The binder covers a surface of transcription initiation factor TFIIIB built around a short beta strand, with flanking loops, a second strand and small helical segments. The binder is an antibody Fv, whose heavy-chain CDR-H3 runs along the first strand while its light chain covers the surface beside it. All structures and outcomes here are computed rather than measured, and real binding may differ.

Target sequence: MKKSGKCPKCGSDNILFIPGKVGAYGAGNNIPIGLTTLSSILVERYVCCKCGFSEEWVDISDIEKLEKKYGK

Starting design: VH: QVQLVQSGGGVVQPRRSLRLSCAASGFTSSNFDDHWVRQAPGKGLEWVAVIIDDGGNEYYADSVKGRFTVSRDNSKNTLYLQMNSLRAEDTSVYYCARMFDLPVIRINNPHYSDTWGQGTLVTVSS VL: QPVLTQPPSASGSPGQRVTISCSGSSSNFGLYGINWYQQLPGTAPKLLIYSFYFRPSGVPDRFSGSKSGTSASLAISGLQSEDEAVYYCAAERDTGNDILVFGGGTKLTVL

This is the structural model for those sequences.
Amino acid sequence: MKKSGKCPKCGSDNILFIPGKVGAYGAGNNIPIGLTTLSSILVERYVCCKCGFSEEWVDISDIEKLEKKYGK
Amino acid sequence: QVQLVQSGGGVVQPRRSLRLSCAASGFTSSNFDDHWVRQAPGKGLEWVAVIIDDGGNEYYADSVKGRFTVSRDNSKNTLYLQMNSLRAEDTSVYYCARMFDLPVIRINNPHYSDTWGQGTLVTVSS
Amino acid sequence: QPVLTQPPSASGSPGQRVTISCSGSSSNFGLYGINWYQQLPGTAPKLLIYSFYFRPSGVPDRFSGSKSGTSASLAISGLQSEDEAVYYCAAERDTGNDILVFGGGTKLTVL
């Protein structure tokens, strides 16, 4: 979805993008890695409107933070 | 074609008032937020105000809150900025801009773009 | 209020690739995404990139946007003399007090 602009399951180009977000009470698409929402890693979501298949993406620059917190 | 045409600028003394107008034409959608953005001579862009929804919600930058009022007359397709208690630091080119309100984005949308007016100079000097 | 930091200037020769950065000061950087605007001398800003990545209709594909952490980048490949302008990043609509925030702008000079 992210690179192709198309659903890998059904081929539809009717794709919605939902940006990563951290809102009140930790709302939005994110992964917590610390004591506050300010340290959370944003997660992007792509949704196929035809078949419902979706993907999530984390910035490659945030992978080191994820591994440090959860990868041991 | 979509277009925003601005009017109402000029030179005015401090503590006086001025109303800017921004006439919209060619728009077929109602899913816009209308913004005012200003630019002081030789400076960058500064957001001023927005009117959201069908005119039920307005928000202002702290620098203009209580002095400026944004409004929209849908029967005339016109956006207004009422500027009261003008100060020298309000001297700027004022732009109106019509932007999509898109918390969720259709990535293959061939019609997505924002639209800006041509700019109107407001000079506040004694 | 969120602050968007851009280098004040950038330069490149015709045909080269130039990258302009936009950095946030906190993890709430770009809650709804980062837009990029081009302002040619004496004209209104023009949208080049919305939501970090996406080009509006009519914007050439030599303009591209990317995101890494709390930083966004505008890349201009195949640099042309008409690309000489000021480029602004902006954080769109946010749940805080600021609805739209602009970076300080980057003046691009084409050598």

Binder residues carry H: for the heavy chain or L: for the light chain, and target residues have no prefix. Numbering is sequential along each chain. Each step mutates the working design, the best so far, and is compared with it.

At the start, H:Ile105 and H:Ile107 form backbone hydrogen bonds with Phe17 and Ile15, as paired strands do. H:Val104 rests on Leu16 and Ile18, and H:Asn108 hydrogen-bonds to the backbone of Gly5 and Asp13. In the light-chain framework, L:Lys67 forms a salt bridge with Asp59, and the L:Gly69 backbone bonds to Asp59 and Ser61.

Step 1. What does H:Arg106Tyr + L:Phe54Ile do?

Prediction: The pair is expected to reduce affinity. In CDR-H3, H:Arg106 hydrogen-bonds to Asn14 and lies against Leu16, while L:Phe54 in CDR-L2 packs on Phe17. The variant cannot be placed reliably, so its contacts are unknown and neither mutation can be singled out. The starting design stays.

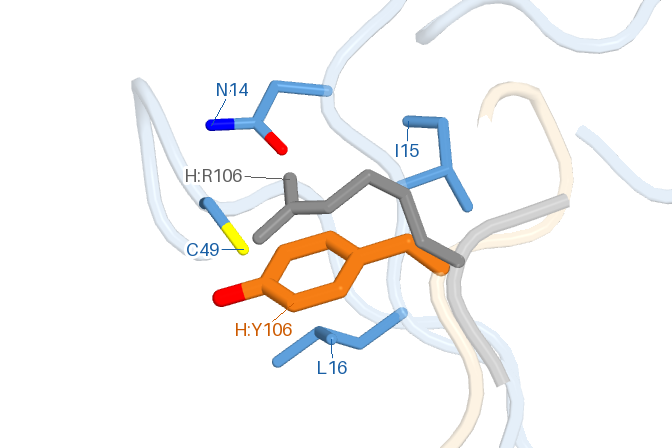
H:Arg106Tyr near Asn14, Ile15, Leu16 and Cys49, with the old side chain gray, the new one orange and target residues blue. In every panel, a dashed line is a polar contact in that particular model; the discussion ignores those that don't recur across predictions.

Step 2. How does H:Pro103Asp + H:Tyr112Asn, both in CDR-H3, fare?

Prediction: It outperforms the starting design in silico and becomes the working design. Proline at H:103 only grazes Pro19, aspartate grazes Phe17 and Pro19, and H:112 has no lasting contact either way. Elsewhere, L:Phe54 gains packing on Tyr46, and L:Tyr32 trades its hydrogen bond to Lys21 for packing. The mutated residues' own contacts do not explain the gain.

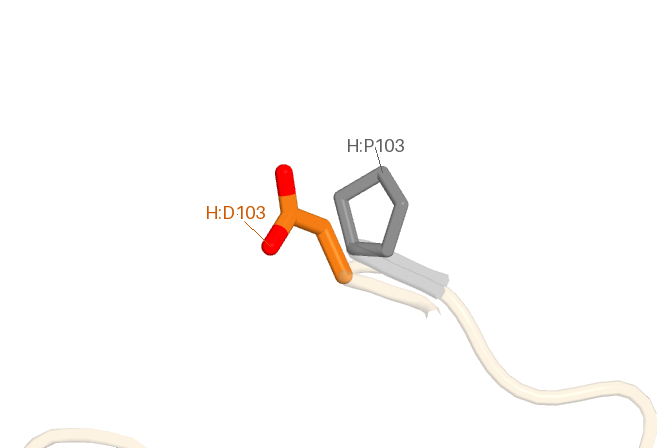
H:Pro103Asp, with no target residue near enough to be drawn.

Step 3. What follows from L:Tyr32Asp + L:Tyr53Trp?

Prediction: Predicted affinity decreases sharply, and the working design is unchanged. L:Tyr32 in CDR-L1 lies against Lys21, while L:Tyr53 in CDR-L2 packs on Lys2, Phe17 and Glu44 and hydrogen-bonds to Glu44. Tryptophan is bulkier and lacks the hydroxyl, which may matter, but no dependable pose emerges to check this.

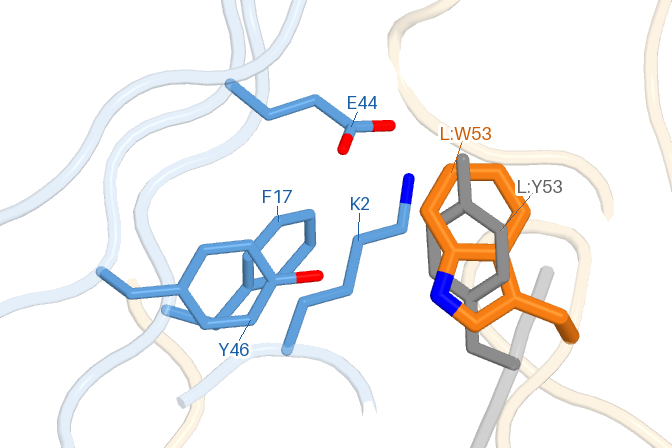
L:Tyr53Trp near Lys2, Phe17, Glu44 and Tyr46.

Step 4. What about L:Phe54Leu alone?

Prediction: Predicted affinity is lower, so phenylalanine stays. Leucine keeps the contact with Phe17 but misses Tyr46. Other contacts rearrange: L:Leu31 gains a backbone bond to Val22, for example, while L:Gly69 loses its bonds to Asp59 and Ser61. A flat ring probably fits these aromatic neighbours better than a branched chain.

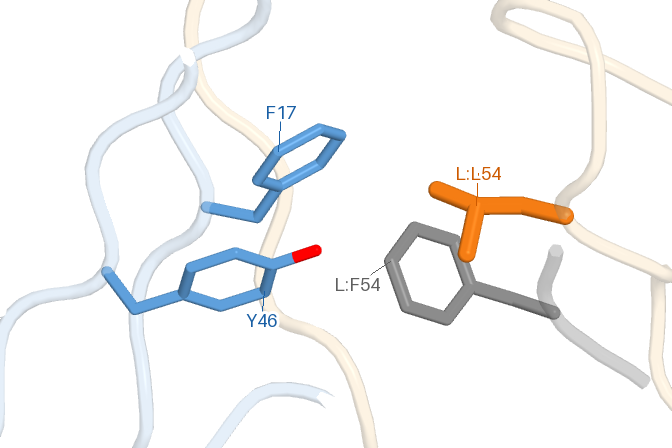
L:Phe54Leu beside Phe17 and Tyr46.

Step 5. How does H:Ile105Phe compare?

Prediction: It is expected to enhance affinity and is carried forward. Both residues make the backbone bond to Phe17 and pack against it, so the gain plausibly comes from a closer ring-to-ring fit. The gain comes even though L:Tyr53 loses packing on Lys2 and Phe17, and L:Phe54 on Tyr46.

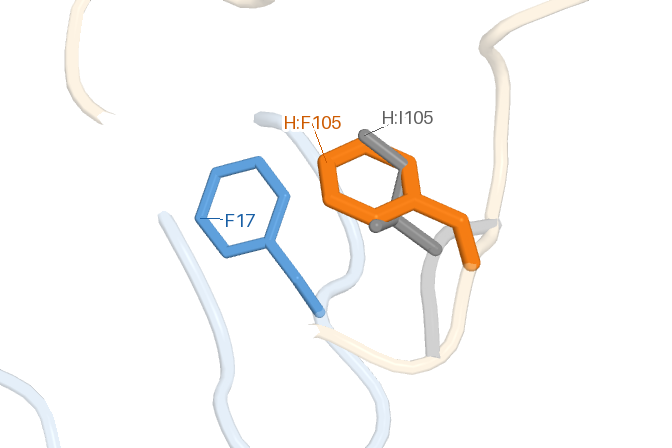
H:Ile105Phe beside Phe17.

Step 6. What is the effect of H:Arg106Asn + L:Gly30Arg?

Prediction: Predicted affinity increases, and both mutations join the working design. Asparagine keeps the hydrogen bond to Asn14, though not the packing there. In CDR-L1, glycine had no stable contact, whereas arginine packs on Val22 and Leu38 and hydrogen-bonds to the backbone of Thr37, Leu38 and Ser40. Its long chain and hydrogen-bond donors suit exposed backbone carbonyls, although neither mutation is tested alone. L:Phe54 also regains Tyr46.

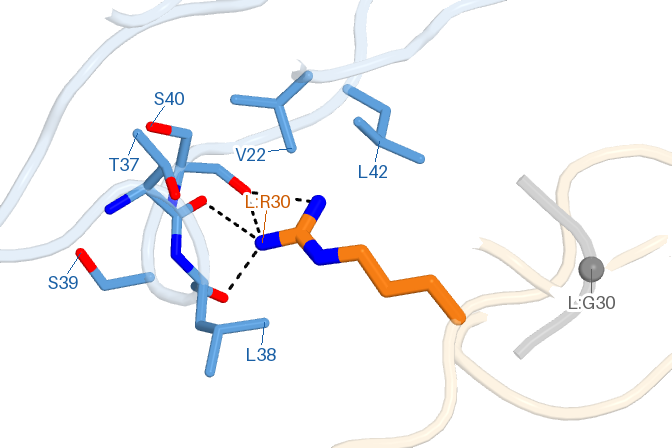
L:Gly30Arg near Val22, Thr37, Leu38 and Ser40, with the old binder laid onto the new pose.

Step 7. What happens with H:Asp103Ser + H:Phe105Tyr + L:Tyr53Met + L:Phe54Tyr?

Prediction: The set underperforms badly in silico and is dropped. Serine loses a salt bridge that H:Asp103 now makes with Lys21, and methionine gives up the Glu44 hydrogen bond to lie against Leu42 and Asp59. H:Tyr105 keeps its Phe17 contacts, while L:Tyr54 leaves Tyr46 and bonds to the Gly20 backbone. The pose shifts, and L:Arg30 loses Val22 and Thr37. The new contacts apparently do not make up for the old.

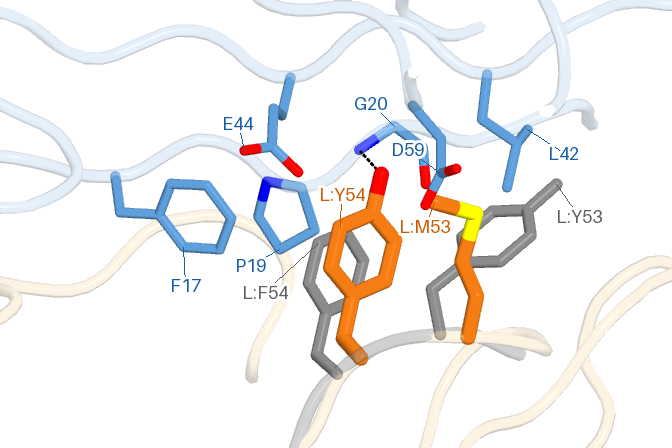
L:Phe54Tyr + L:Tyr53Met near Phe17, Gly20, Leu42, Glu44 and Asp59, with the old binder laid onto the new pose.

Step 8. Where does H:Phe105Trp + L:Arg30Tyr lead?

Prediction: Predicted affinity decreases, so neither is kept. Tryptophan retains the Phe17 contacts and adds Pro19. Tyrosine retains arginine's partners, backbone hydrogen bonds included, and adds Leu42. The contacts do not account for the decline, and touching more of the target is evidently no guarantee of improvement.

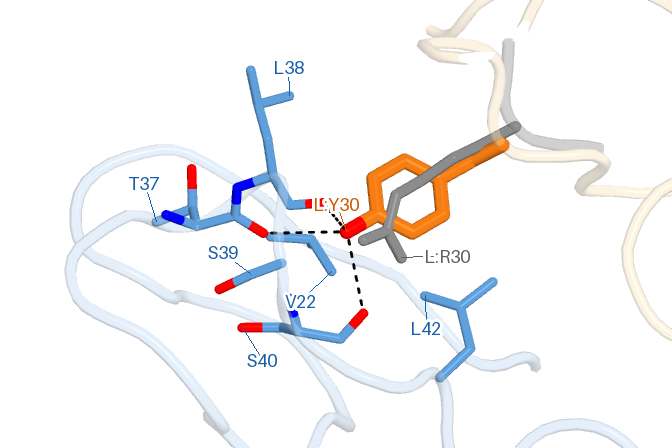
L:Arg30Tyr near Val22, Thr37, Leu38, Ser40 and Leu42.

Step 9. How does H:Asn106Ser + H:Asn108Glu fare?

Prediction: It is expected to reduce affinity greatly and is set aside. The asparagines bond to Asn14 and to the backbone of Gly5 and Asp13, respectively, and the variant's placement is uncertain. Glutamate cannot donate hydrogen bonds to backbone carbonyls as an amide can, and it may be repelled by Asp13.

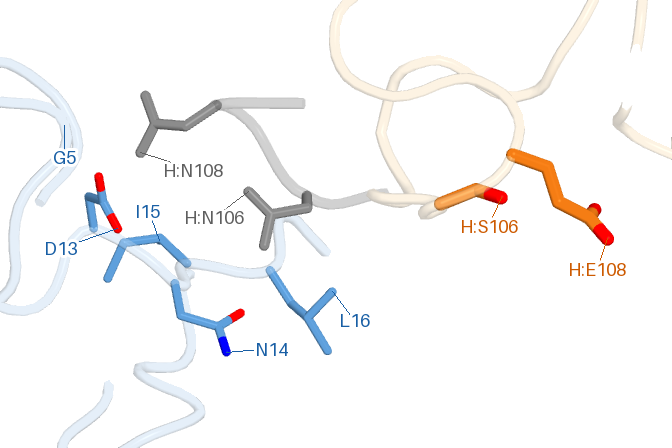
H:Asn108Glu + H:Asn106Ser near Gly5, Asp13 and Asn14, with the variant laid onto the earlier design's pose.

Step 10. What does H:Asp103Leu + H:Asn108Leu bring?

Prediction: Predicted affinity is much lower, and the working design stands. H:Leu103 merely brushes the target, with no salt bridge to Lys21. H:Leu108 rests on Asp13 but loses the hydrogen bonds to the Gly5 and Asp13 backbone. As in step 9, the amide at H:108 may be missed, since a hydrocarbon side chain cannot satisfy polar groups.

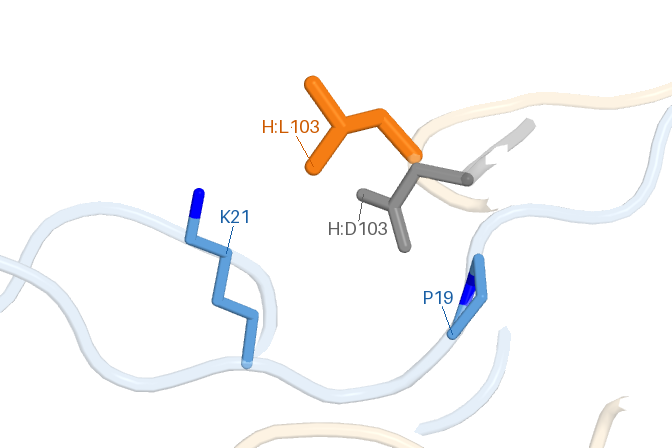
H:Asp103Leu near Pro19 and Lys21.

Step 11. What comes of H:Asn106Gly + H:Ile107Leu + L:Arg30Lys + L:Tyr32Trp?

Prediction: The variant falls far behind in silico and is discarded. Glycine loses the Asn14 bond, and leucine keeps Ile15 and Tyr46 but lets go of Gly5 and Phe17. Lysine touches Leu42 and retains only Ser40 among arginine's backbone partners. Tryptophan loses the tyrosine's packing on Lys21 and Leu42. The L:Lys67 salt bridge also disappears, leaving losses too widespread to pin on one mutation.

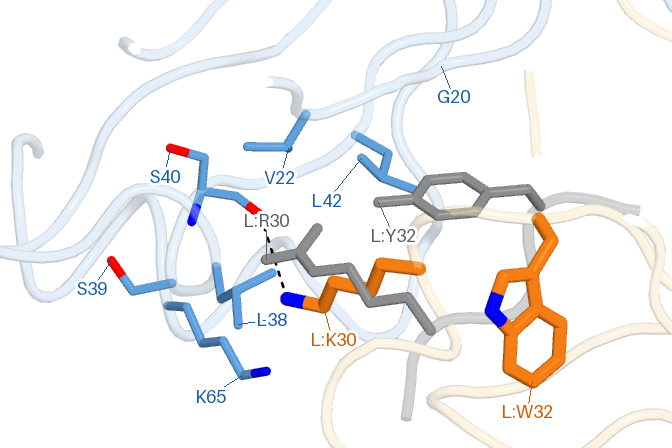
L:Arg30Lys + L:Tyr32Trp near Gly20, Val22, Leu38, Ser40 and Leu42.

Step 12. What about H:Val104Ala + H:Asn106Asp?

Prediction: The pair is expected to reduce affinity and is not adopted. Alanine touches Leu16 in place of valine's Ile18, and aspartate only skims Asp13 through Leu16, without the Asn14 bond. Reduced hydrophobic cover and a negative charge near Asp13 could both contribute. A new salt bridge from L:Glu92 to Lys21 does not appear to compensate.

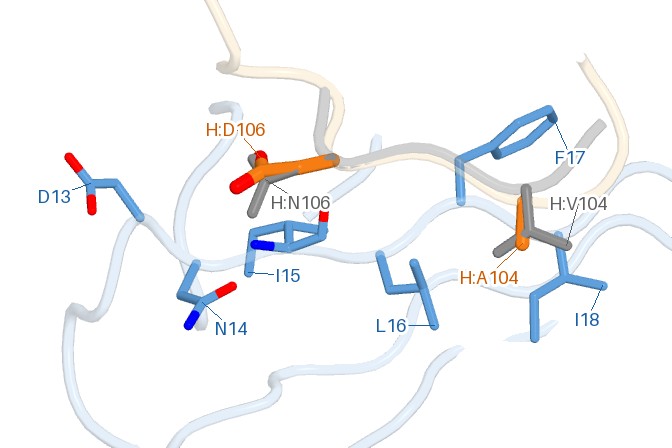
H:Val104Ala + H:Asn106Asp along Asp13, Asn14, Leu16 and Ile18.

Step 13. How does H:Phe105Val + L:Leu100Gly compare?

Prediction: Predicted affinity decreases steeply, and both are left behind. Valine still bonds to and packs on Phe17, but with less surface than a ring. L:100 in CDR-L3 has no persistent target contact, though glycine could loosen that loop. L:Arg30 also loses Val22, and L:Phe54 loses Tyr46. Either mutation could be responsible.

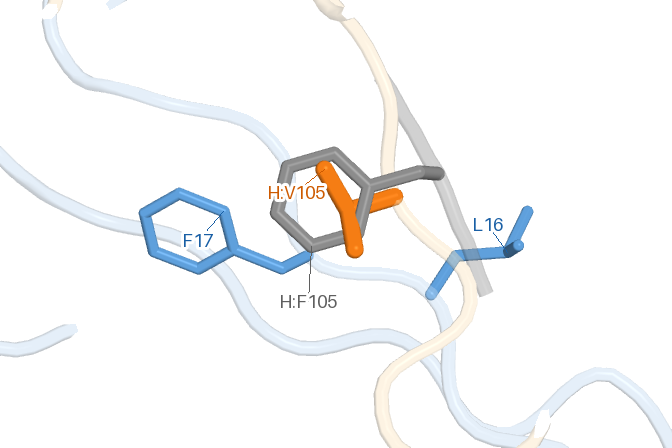
H:Phe105Val beside Leu16 and Phe17.

Step 14. What follows from H:Asn106Ala + L:Tyr53Lys?

Prediction: It underperforms in silico, so the working design holds. Alanine loses the Asn14 bond. Lysine replaces tyrosine's hydrogen bond to Glu44 with a salt bridge, packs on Phe17 and bonds to Tyr46, but it also sits close to the positive Lys2. That repulsion may offset the new attraction, and L:Gly69 loses its bonds to Asp59 and Ser61 as well.

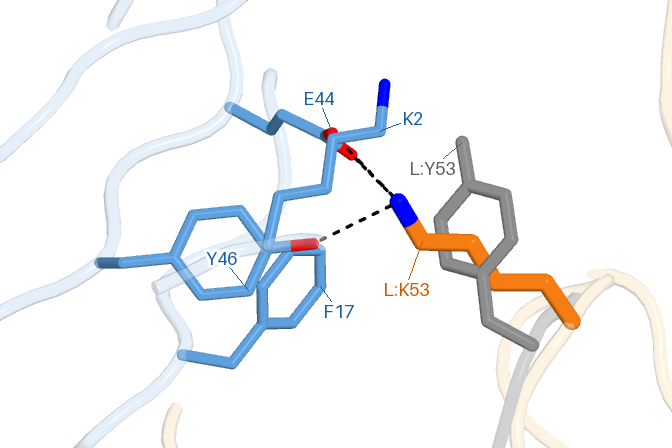
L:Tyr53Lys among Lys2, Phe17, Glu44 and Tyr46.

Step 15. What does L:Ile99Pro do?

Prediction: Predicted affinity is essentially unchanged, and isoleucine is retained. Neither residue at this CDR-L3 position stays in contact with the target, which probably explains why even a rigid proline is tolerated.

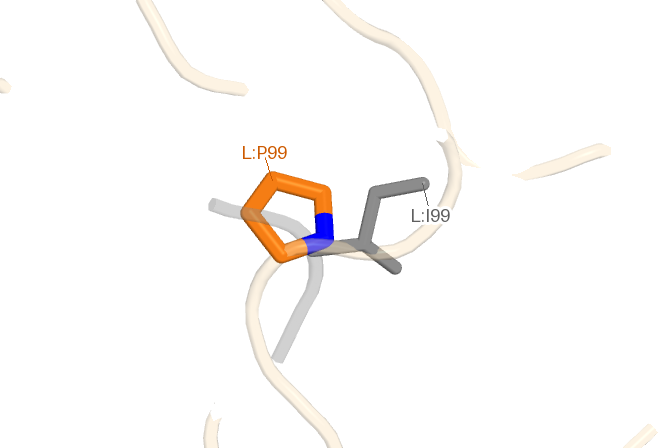
L:Ile99Pro, with no target residue near enough to be drawn.

Step 16. How does H:Phe105Gln fare?

Prediction: Predicted affinity is lower, and phenylalanine remains. Glutamine preserves the backbone bond to Phe17 but no longer packs against it, and H:Ile107 loses Gly5. This single mutation suggests that side-chain packing here adds something beyond strand pairing.

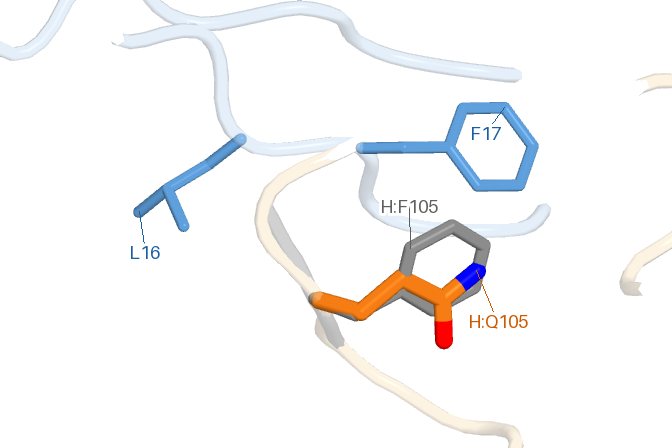
H:Phe105Gln beside Leu16 and Phe17.

Step 17. What happens with H:Ile52Gln + H:Met99Ile + H:Asn106Tyr + L:Tyr32Ser?

Prediction: The set is expected to enhance affinity and becomes the working design. H:52 in CDR-H2 and H:99 in CDR-H3 have no lasting target contact before or after. H:Tyr106 exchanges the Asn14 hydrogen bond for packing on Asn14, Leu16 and Cys49. L:Ser32 gives up Lys21 and Leu42, while L:Arg30 loses Val22 and its bond to Leu38. The broad new ring is a plausible but unproven source of the gain, since tyrosine here underperformed in step 1 alongside L:Phe54Ile.

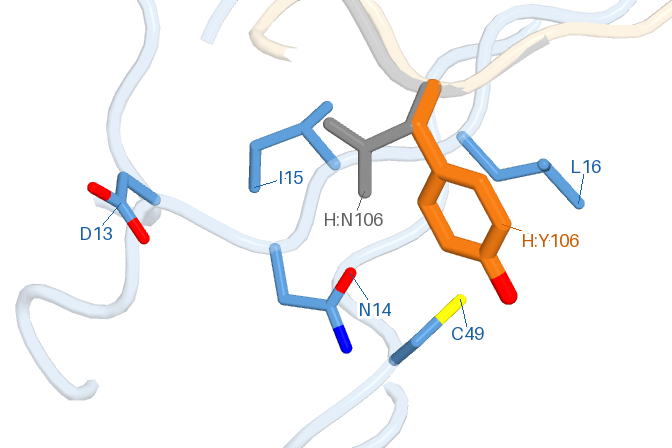
H:Asn106Tyr near Asn14, Leu16 and Cys49.

Step 18. What is the effect of H:Asp103Glu?

Prediction: The variant performs about equally in silico, and aspartate stays. Glutamate keeps the negative charge but only grazes Phe17 and Pro19, without bridging to Lys21. That particular salt bridge therefore seems dispensable.

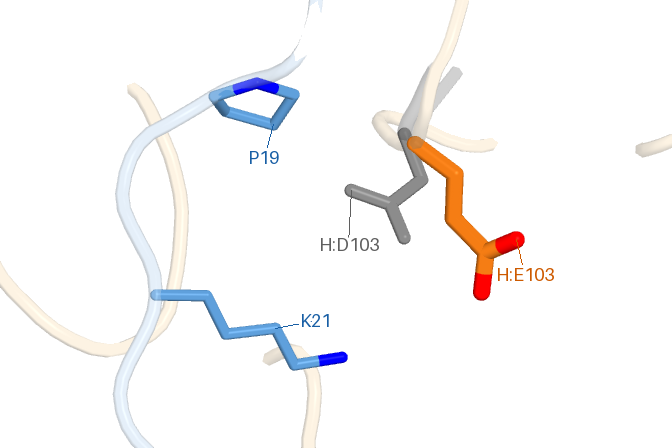
H:Asp103Glu near Pro19 and Lys21.

The best design overall comes from step 17. Its interface is confidently modelled, and its predicted affinity is far higher than that of the starting design. It carries H:Ile52Gln + H:Met99Ile + H:Pro103Asp + H:Ile105Phe + H:Arg106Tyr + H:Tyr112Asn + L:Gly30Arg + L:Tyr32Ser.

Final design: VH: QVQLVQSGGGVVQPRRSLRLSCAASGFTSSNFDDHWVRQAPGKGLEWVAVIQDDGGNEYYADSVKGRFTVSRDNSKNTLYLQMNSLRAEDTSVYYCARIFDLDVFYINNPHNSDTWGQGTLVTVSS VL: QPVLTQPPSASGSPGQRVTISCSGSSSNFRLSGINWYQQLPGTAPKLLIYSFYFRPSGVPDRFSGSKSGTSASLAISGLQSEDEAVYYCAAERDTGNDILVFGGGTKLTVL

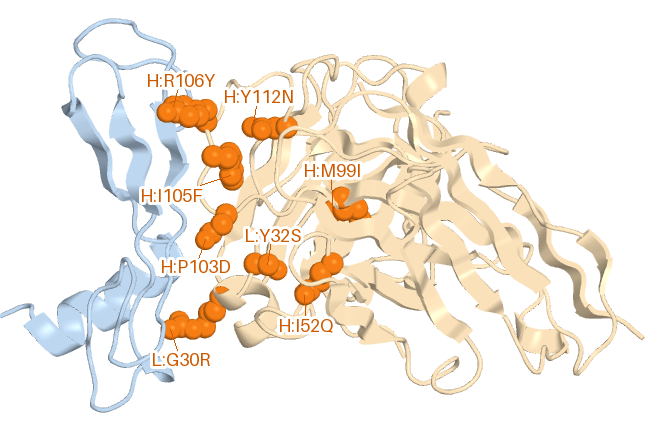
The whole final complex, with the target pale blue, the binder pale orange and side chains that differ from the start as orange spheres.

Against this target, the predictions favor a CDR-H3 that pairs its backbone with Ile15 and Phe17 and covers that strand with hydrophobic side chains. Single mutations give the clearest support to phenylalanine at H:105 and L:54, both against Phe17. Evidence from combined mutations points to valine at H:104, isoleucine at H:107, tyrosine at H:106 over Leu16 and Cys49, and asparagine at H:108 for the Gly5 and Asp13 backbone. Either acidic residue serves at H:103.

On the light chain, the predictions favor arginine at L:30, reaching the backbone of Thr37 and Ser40, and a neutral tyrosine at L:53, bonding to Glu44 beside Lys2. L:Lys67 and L:Gly69 meet Asp59 and Ser61, though neither is mutated here, and L:32 can be small. The predictions argue against giving up the rings that face Phe17 or the amide at H:108 and, more tentatively, against negative charge near Asp13 or positive charge near Lys2.